A nanobody against an actinomycete NIPSNAP domain

An aspartate in a surface loop marks this site on a NIPSNAP domain-containing protein from Actinomycetes, shown here as what may be a single domain. Short helical stretches and neighbouring strands surround it. All the structures and binding outcomes below are computational estimates, and none has been measured.

The target: MRTYELRAYTLSSREAFDSYRTVHYPRHPTGFAHHGVGLHGLWTAQDGSLVLYALVSYAEGEDPEKVAERFMRSAEFQADMAGFDPSTIVDVTTTRFKPSAGSPLL

The starting nanobody: QVQLQESGGGLVQPGGSLRLSCAASGSLSPSYYLGWYRQPPGKQREWVATIIRNLLMFYADSVKGRFAISRDNAKNTVYLQMNDLKPEDTAVYYCNARRGYVESWGQGTQVTVSS

A model of the two together, with the target as the first chain:
Amino acid sequence: MRTYELRAYTLSSREAFDSYRTVHYPRHPTGFAHHGVGLHGLWTAQDGSLVLYALVSYAEGEDPEKVAERFMRSAEFQADMAGFDPSTIVDVTTTRFKPSAGSPLL
Amino acid sequence: QVQLQESGGGLVQPGGSLRLSCAASGSLSPSYYLGWYRQPPGKQREWVATIIRNLLMFYADSVKGRFAISRDNAKNTVYLQMNDLKPEDTAVYYCNARRGYVESWGQGTQVTVSS
């Protein structure tokens, strides 16, 4: 079974949030696939907060922290983030899950 | 709280080079994101470069390939090497250190590129 992880990214401004959400994050799926990472959804908060939610998954037996670090060092990540100031991401929180019986994501 | 002091600005001809330094005093852990911003005359402050953990360097498109950010942890200092300078690079350059919601700015150093 894959490990699933909900990531919440808080951005410092509306401009950074819109850019990260609409330009930079959507570039990731190609590089994600090369590193065994799946993207299953992107959402914004209904309350208008500058938070992007992403549900990702990691291959069975992989350590999510090591996979994330490997991707962040990759040329794919650098290309995805070109022109974006990463210091505008002021907080990242994560919650991890295993699939339960009947889940459509396994 | 980190206090930051920029130096190395000056007057330079187009095509020239300058190296800006930003010395930090106080506690500056490796988890700080360090960056350079600039404010051209009559314009809003704009992002130039960011370095994370002395491993990942990010640049605005206007300076990519000409500027290089680096960090010396032993000296508590971040650098901006500026090559092939152009008149549009004229600005006050500010150093920035950030960890989560905590942010510190330097006082700025003037860079003027004119023939």
């Amino acid at each position: 079974m894959r490990t699933y992880e909900l990531r919440a990214y808080t951005l410092s401004s509306r401009e950074a949030f819109d850019s990260y959400r609409t330009v930079h994050y959507p570039r990731h799926p190609t590089g994600f696939a090369h590193h065994g990472v799946g993207l299953h959804g992107l959402w914004t908060a209904q309350d208008g907060s500058l938070v992007l939610y992403a549900l990702v998954s990691y291959a069975e037996g992989e350590d999510p922290e090591k996979v994330a670090e490997r991707f962040m060092r990759s040329a794919e990540f650098q290309a995805d983030m070109a022109g974006f100031d990463p210091s505008t991401i002021v907080d990242v929180t994560t919650t991890r899950f295993k699939p339960s019986a009947g889940s459509p994501l396994l | 709280q980190v206090q930051l002091q920029e130096s190395g600005g000056g007057l330079v001809q187009p095509g020239g080079s300058l190296r800006l330094s930003c010395a930090a005093s106080g506690s500056l852990s490796p988890s700080y994101y360090l960056g350079w911003y600039r404010q051209p005359p009559g314009k809003q402050r704009e992002w130039v470069a960011t370095i994370i953990r002395n491993l990942l360097m990010f640049y605005a498109d206007s300076v990519k390939g000409r500027f290089a950010i680096s960090r010396d942890n032993a000296k508590n200092t971040v650098y901006l090497q500026m090559n092939d300078l152009k008149p549009e690079d004229t600005a006050v350059y500010y150093c920035n250190a950030r960890r989560g919601y905590v942010e510190s700015w330097g006082q700025g150093t003037q860079v003027t590129v004119s023939s």

Numbering is sequential along each chain, with no antibody scheme. At the start, the binder's framework residues Tyr37 and Trp47, with Thr50 in CDR2, hydrogen-bond to the target's Asp85. Binder Tyr33, Thr50, Ile52 and Phe58 gather around target Pro86, and CDR3 reaches the target's Ser87 and Val90. Each round edits the incumbent, the best design so far.

The first round combines Y33S and R53Y. In CDR1, Tyr33 packs against the target's Pro86 and Ser87, while Arg53 in CDR2 has no regular partner. Introducing the pair lowers predicted affinity. The variant has no reliable docking, so neither edit can be singled out.

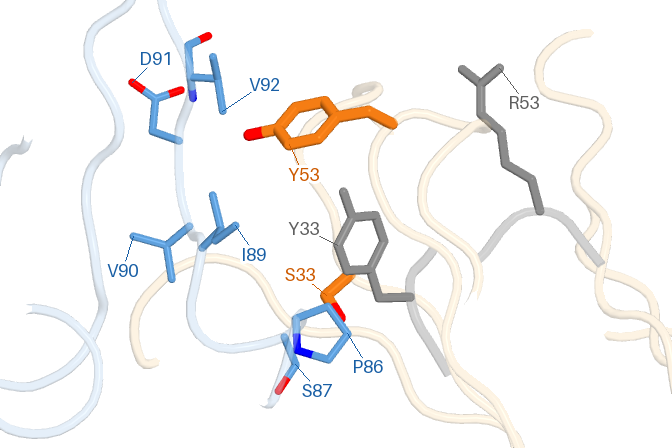
Y33S and R53Y with target residues including Pro86, Ser87 and Val90, with old side chains in gray, new ones in orange and the target's in blue. Each close-up shows one of several predicted models, with close polar atoms joined by dashes; the text goes by what most predictions agree on, which may be fewer bonds.

Round two makes P30S in CDR1, where the proline makes no lasting contact, and L56Q in CDR2, where the leucine rests on target Met72. One would expect this variant to bind more tightly, and it becomes the incumbent. Gln56 hydrogen-bonds to the Met72 backbone. The binder's Met57 backbone now bonds to target Gln78, and its Phe58 trades target Phe77 for Gln78, though binder Tyr37 loses a bond to target Ser87. An amide plausibly suits this partly polar helix, but Ser30, while making no contact, may contribute too.

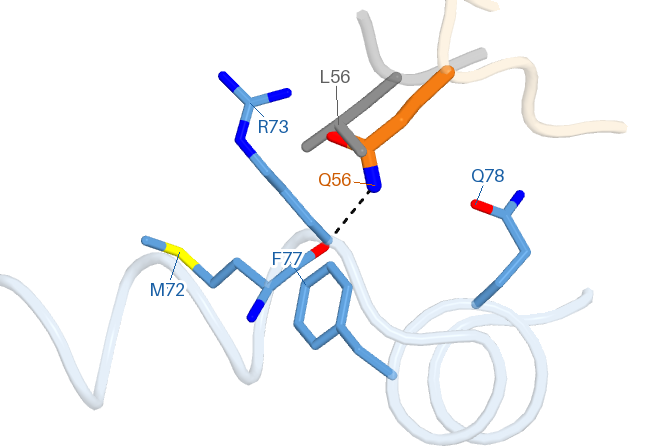
L56Q beside target Met72, Arg73, Phe77 and Gln78.

Round three tries S31L, at a CDR1 serine that does not engage the target. In silico, affinity declines relative to the incumbent. Leu31 finds no partner either, while binder Tyr33 gains a bond to the target's Pro86 backbone and binder Phe58 regains target Phe77. These contacts do not explain the decline.

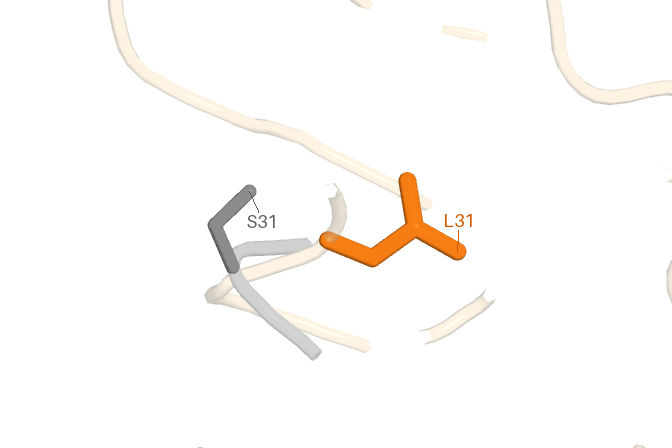
S31L, with no target residue near enough to draw.

Round four pairs R53Y, at the unengaged arginine, with Y101S, which removes a CDR3 ring lying on target Val90. With these edits, the modelled binder appears to bind far less tightly. No dependable pose emerges. Uncovering the hydrophobic valine could be costly, but the two effects are entangled.

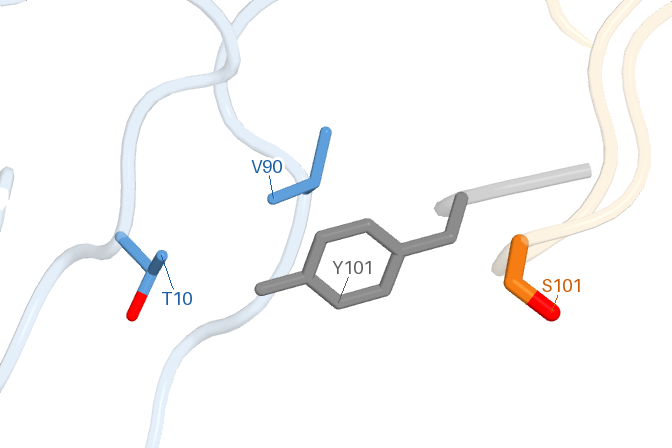
Y101S near target Thr10 and Val90, overlaid on the earlier pose.

Round five brings Y33F and R98A. Tyr33 lies on the target's Pro86 and Ser87, and Arg98 in CDR3 packs against Ser87 and hydrogen-bonds to its backbone. On this prediction, binding would be much weaker. The complex is too uncertain to read. Alanine cannot replace the arginine's bond, though the missing tyrosine hydroxyl may also matter.

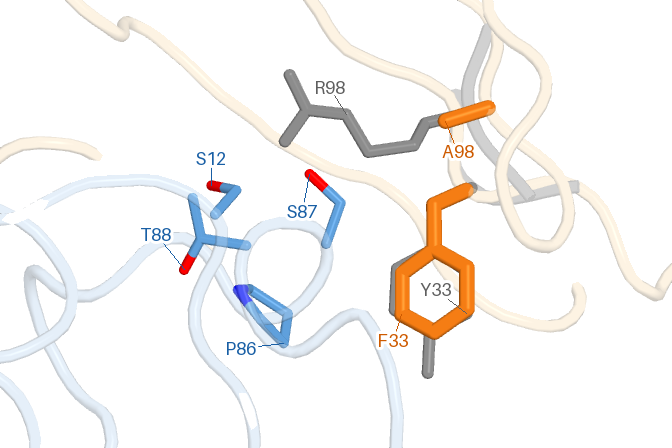
Y33F and R98A near target Pro86, Ser87 and Thr88, overlaid on the earlier pose.

Round six makes L55E, at a CDR2 leucine with no consistent contact. Bearing this substitution, the binder is predicted to bind more strongly, and the edit is kept. Glu55 forms a salt bridge with target Arg73. The binder's own Arg53 sits near that same positive charge, so a carboxylate probably makes the neighbourhood more favorable.

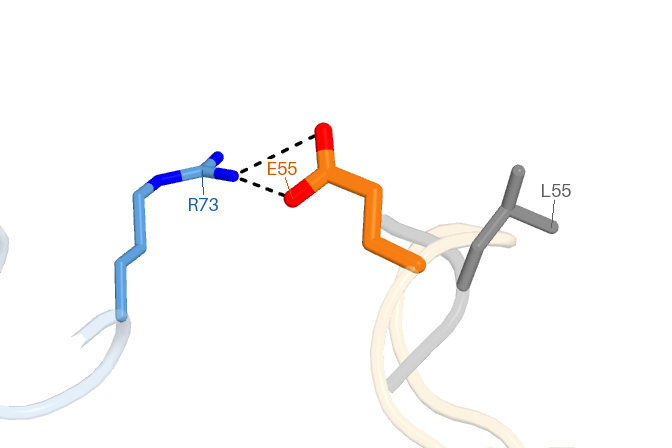
L55E beside target Arg73.

Round seven applies R53Y and Y101S to the new incumbent, where Arg53 is close to target Arg73 and Tyr101 covers target Val90 and Asp91. Introducing them sharply lowers predicted affinity. Tyr53 hydrogen-bonds to the target's Glu69 and packs on its Met72, but Ser101 only grazes Val90, and binder Ile52 comes away from target Pro86. Relieving a like-charge pairing apparently does not make up for the lost packing.

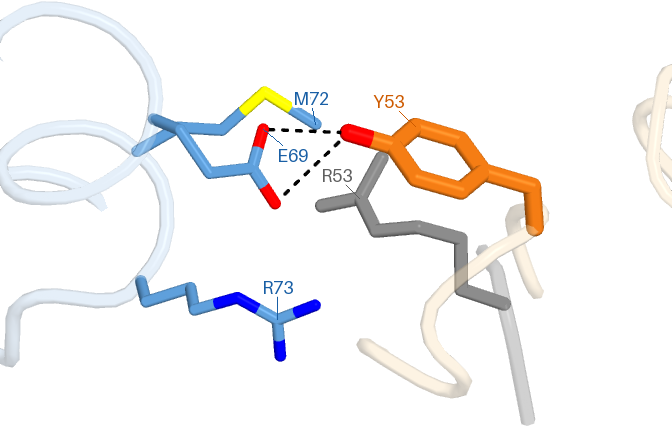
R53Y among target Glu69, Met72 and Arg73.

Round eight takes Y101S alone, removing the ring from target Val90 and Asp91. One would expect the variant to bind more weakly than the incumbent. Ser101 holds no stable contact, presumably being too short to reach the strand. The drop is smaller than in round seven, suggesting that Tyr53 adds a cost there despite its new contacts.

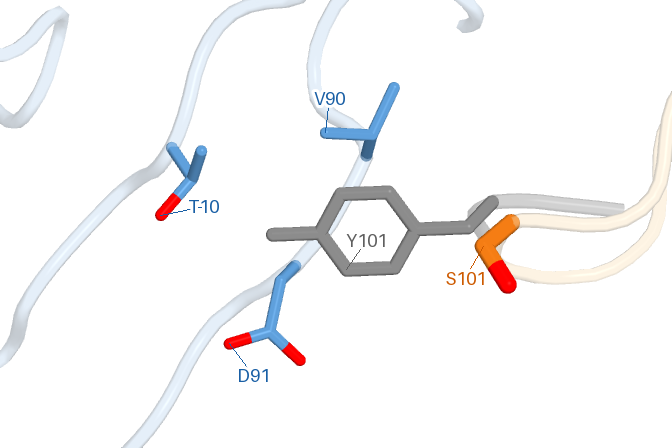
Y101S opposite target Thr10, Val90 and Asp91.

Round nine joins S31L, at the noncontacting serine, to Y101S, at the tyrosine covering target Val90 and Asp91. In silico, affinity falls far below the incumbent's. Ser101 just brushes Val90 and Leu31 remains unengaged. The leucine seems to deepen the loss, for no reason visible in the contacts.

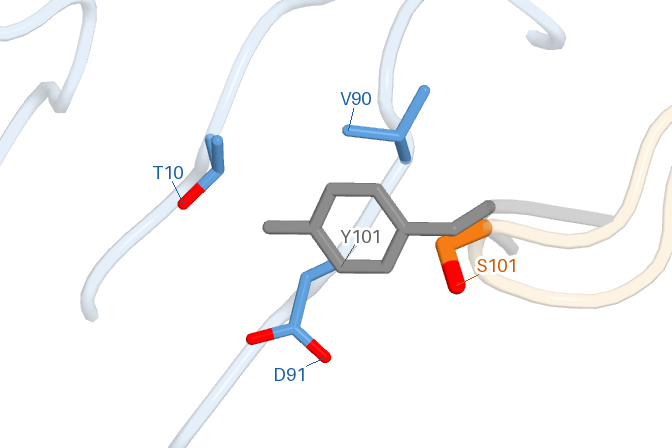
Y101S with target Thr10, Val90 and Asp91.

Round ten changes adjacent CDR1 tyrosines with Y32V and Y33S. Tyr32 has no settled target contact, while Tyr33 rests on target Pro86 and Ser87. With both edits, the binder appears in the model to bind much less tightly. Its placement is uncertain. Tyr32 might support the loop's shape, but that remains conjecture.

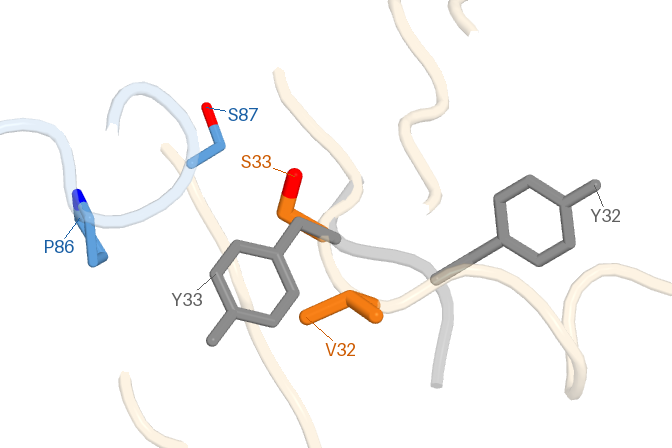
Y32V and Y33S near target Pro86 and Ser87, overlaid on the earlier pose.

Round eleven combines Y33F and I52E, at residues that both touch target Pro86. On this prediction, the pair would weaken binding greatly. No convincing complex forms. A carboxylate is probably a poor neighbour for a nonpolar proline ring, especially near the target's Asp85, although I52E is not tested alone.

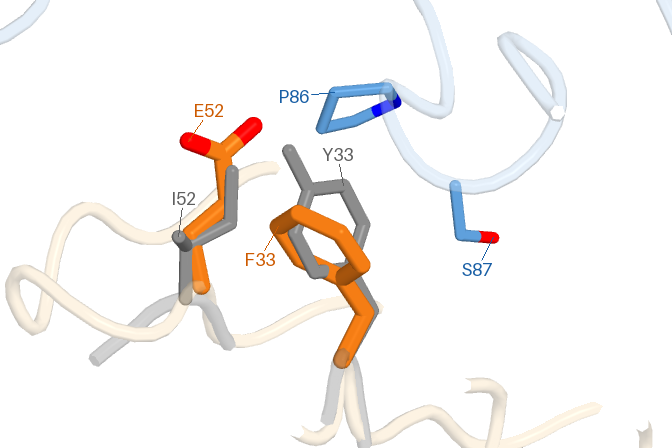
I52E and Y33F near target Pro86 and Ser87, overlaid on the earlier pose.

Round twelve tries Y33H, at the ring against target Pro86 and Ser87, with R53N, at the arginine near target Arg73. Bearing these substitutions, the binder is expected to bind far less strongly. Without a trustworthy pose the cause is unclear, but removing the like charge again brings no evident benefit.

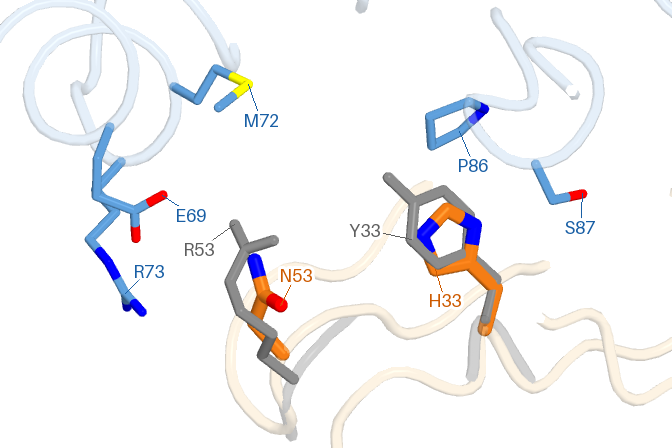
Y33H and R53N with target Glu69, Arg73, Pro86 and Ser87, overlaid on the earlier pose.

Round thirteen is R98W alone. In the incumbent, Arg98 packs against target Ser87 and hydrogen-bonds to both its backbone and its side chain. Introducing tryptophan lowers predicted affinity steeply, and the docking becomes unreliable. This isolates position 98, and I infer that a rigid indole cannot reproduce the flexible reach and hydrogen bonding of arginine.

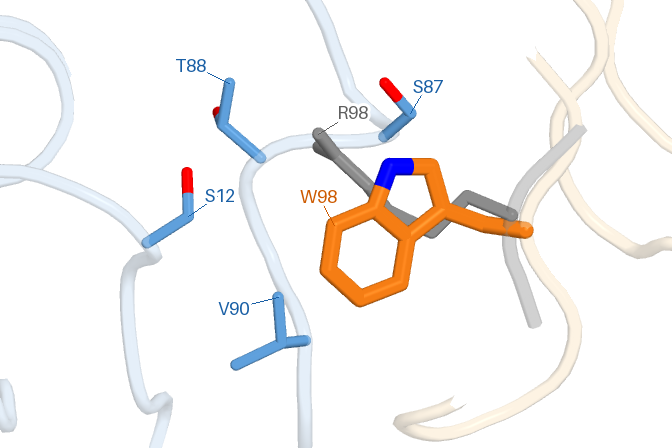
R98W near target Ser12, Ser87, Thr88 and Val90, overlaid on the earlier pose.

Round fourteen makes R98P and Y101H, replacing CDR3's contacts with target Ser87 and with target Val90 and Asp91. One would expect this variant to bind far more weakly. It has no well-defined pose. Proline offers no hydrogen-bond donor and may distort the loop, so the result says little about histidine by itself.

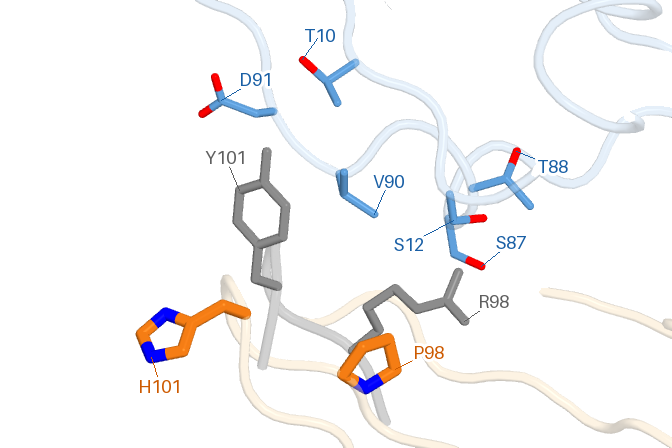
R98P and Y101H near target Ser87, Val90 and Asp91, overlaid on the earlier pose.

Round fifteen combines R53H, near target Arg73, with Y59D, at a CDR2 tyrosine that skims target Gly83. In silico, affinity declines heavily relative to the incumbent. The binder cannot be placed with confidence, and the old contacts are too slight to account for so large a loss.

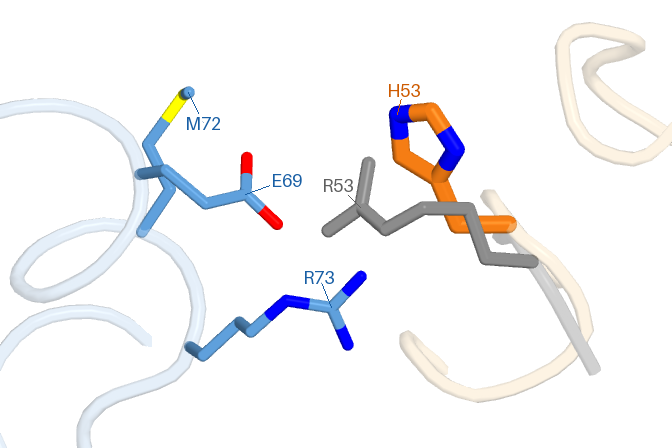
R53H near target Glu69, Met72 and Arg73, overlaid on the earlier pose.

Round sixteen puts S31L, at the unengaged serine, together with Y33S, at the tyrosine on target Pro86 and Ser87. With this pair, the modelled binder appears to bind more tightly, and it becomes the incumbent. Leu31 still has no partner, Ser33 only lightly meets Ser87, and binder Thr50 loses its packing on Pro86. The contacts do not explain the gain. Both edits have appeared in variants that fared worse, so their effects seem to depend on context, perhaps through the shape of CDR1.

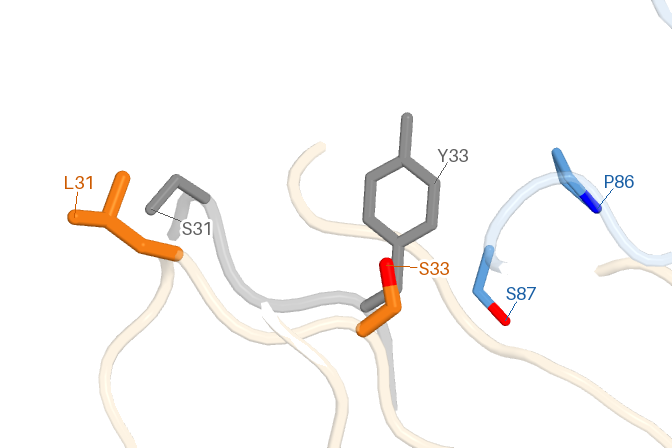
Y33S and S31L with target Pro86 and Ser87.

Round seventeen tries Q56V and Y59L. Gln56 now hydrogen-bonds to the target's Met72 backbone and to its Gln78, while Tyr59 skims target Gly83. On this prediction, binding would be much weaker. Val56 makes only glancing contact with target Met72, Arg73 and Gln78, and Leu59 stays marginal. The binder gains packing from Thr50 to Pro86 and from Arg53 to Met72, and its Glu55 re-forms the bridge to Arg73. These apparently cannot offset the lost amide, though Y59L may share the cost.

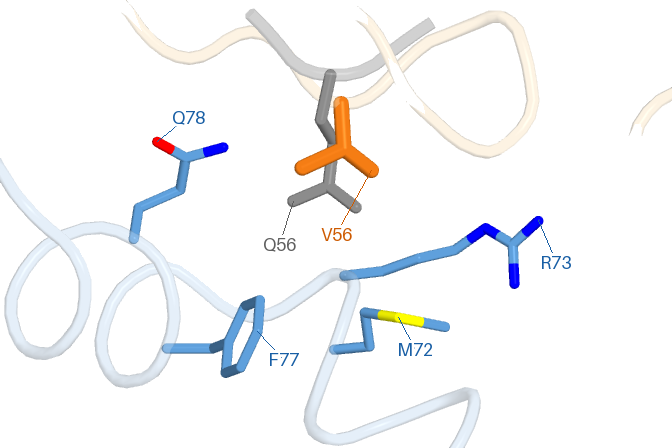
Q56V beside target Met72, Arg73, Phe77 and Gln78.

Round eighteen makes S33Q, at the serine grazing target Ser87, and Q56I, at the glutamine bonded to target Met72 and Gln78. Bearing both, the binder is predicted to bind far less strongly. Gln33 packs on Ser87 and bonds to its backbone, and Ile56 packs on Met72. Binder Thr50 and Arg53 again pick up target Pro86 and Met72, but binder Phe58 leaves Gln78. Lost hydrogen bonding at position 56 is the likely common thread with round seventeen, although neither round isolates it.

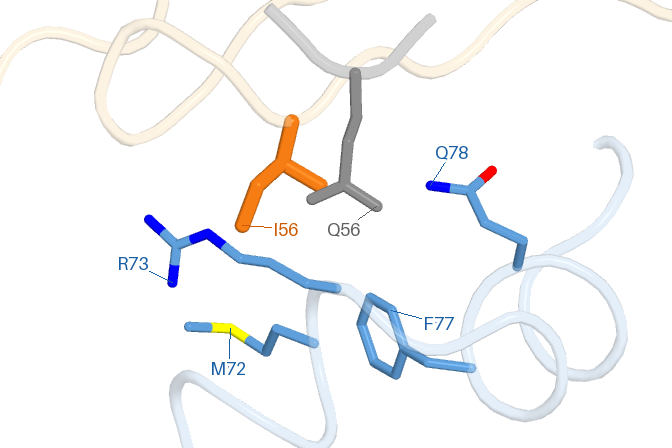
Q56I beside target Met72, Arg73, Phe77 and Gln78.

The best design overall is that of round sixteen, carrying P30S, S31L, Y33S, L55E and L56Q. Its interface is modelled with confidence, and it is predicted to bind far better than the starting nanobody.

Its sequence: QVQLQESGGGLVQPGGSLRLSCAASGSLSSLYSLGWYRQPPGKQREWVATIIRNEQMFYADSVKGRFAISRDNAKNTVYLQMNDLKPEDTAVYYCNARRGYVESWGQGTQVTVSS

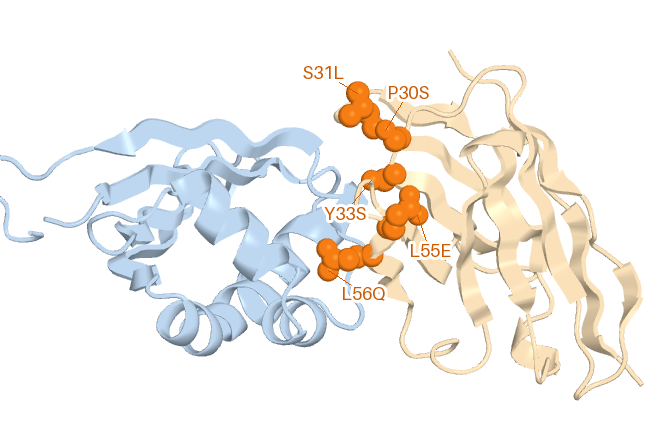
The final complex, with the target in pale blue, the binder in pale orange and side chains that differ from the start as orange spheres.

The predictions favor a binder that surrounds the target's Asp85 with hydrogen-bond donors, here Tyr37, Trp47 and Thr50, and lays nonpolar side chains on its Pro86, here Ile52 and Phe58. The latter also covers target Phe77, Gln78 and Met81. Of these binder positions only 52 is ever edited, so their importance rests mainly on the modelled structure. The clearest evidence from single edits favors arginine at binder position 98 for target Ser87, a large aromatic at 101 over target Val90 and Asp91, and an acid at 55 near target Arg73. That salt bridge is not steady in the final model, where binder Asn54 packs against Arg73. At 56, the predictions lean toward a glutamine that can bond to the target's Met72 backbone and Gln78.

They argue against shrinking Tyr101, replacing Arg98, putting a hydrophobic residue at 56 or, more tentatively, placing a charge against target Pro86. No variant replacing binder Arg53 improves, despite its like-charged neighbour. In CDR1, serine at 33 is favored only alongside leucine at 31, so those edits are best carried as a pair.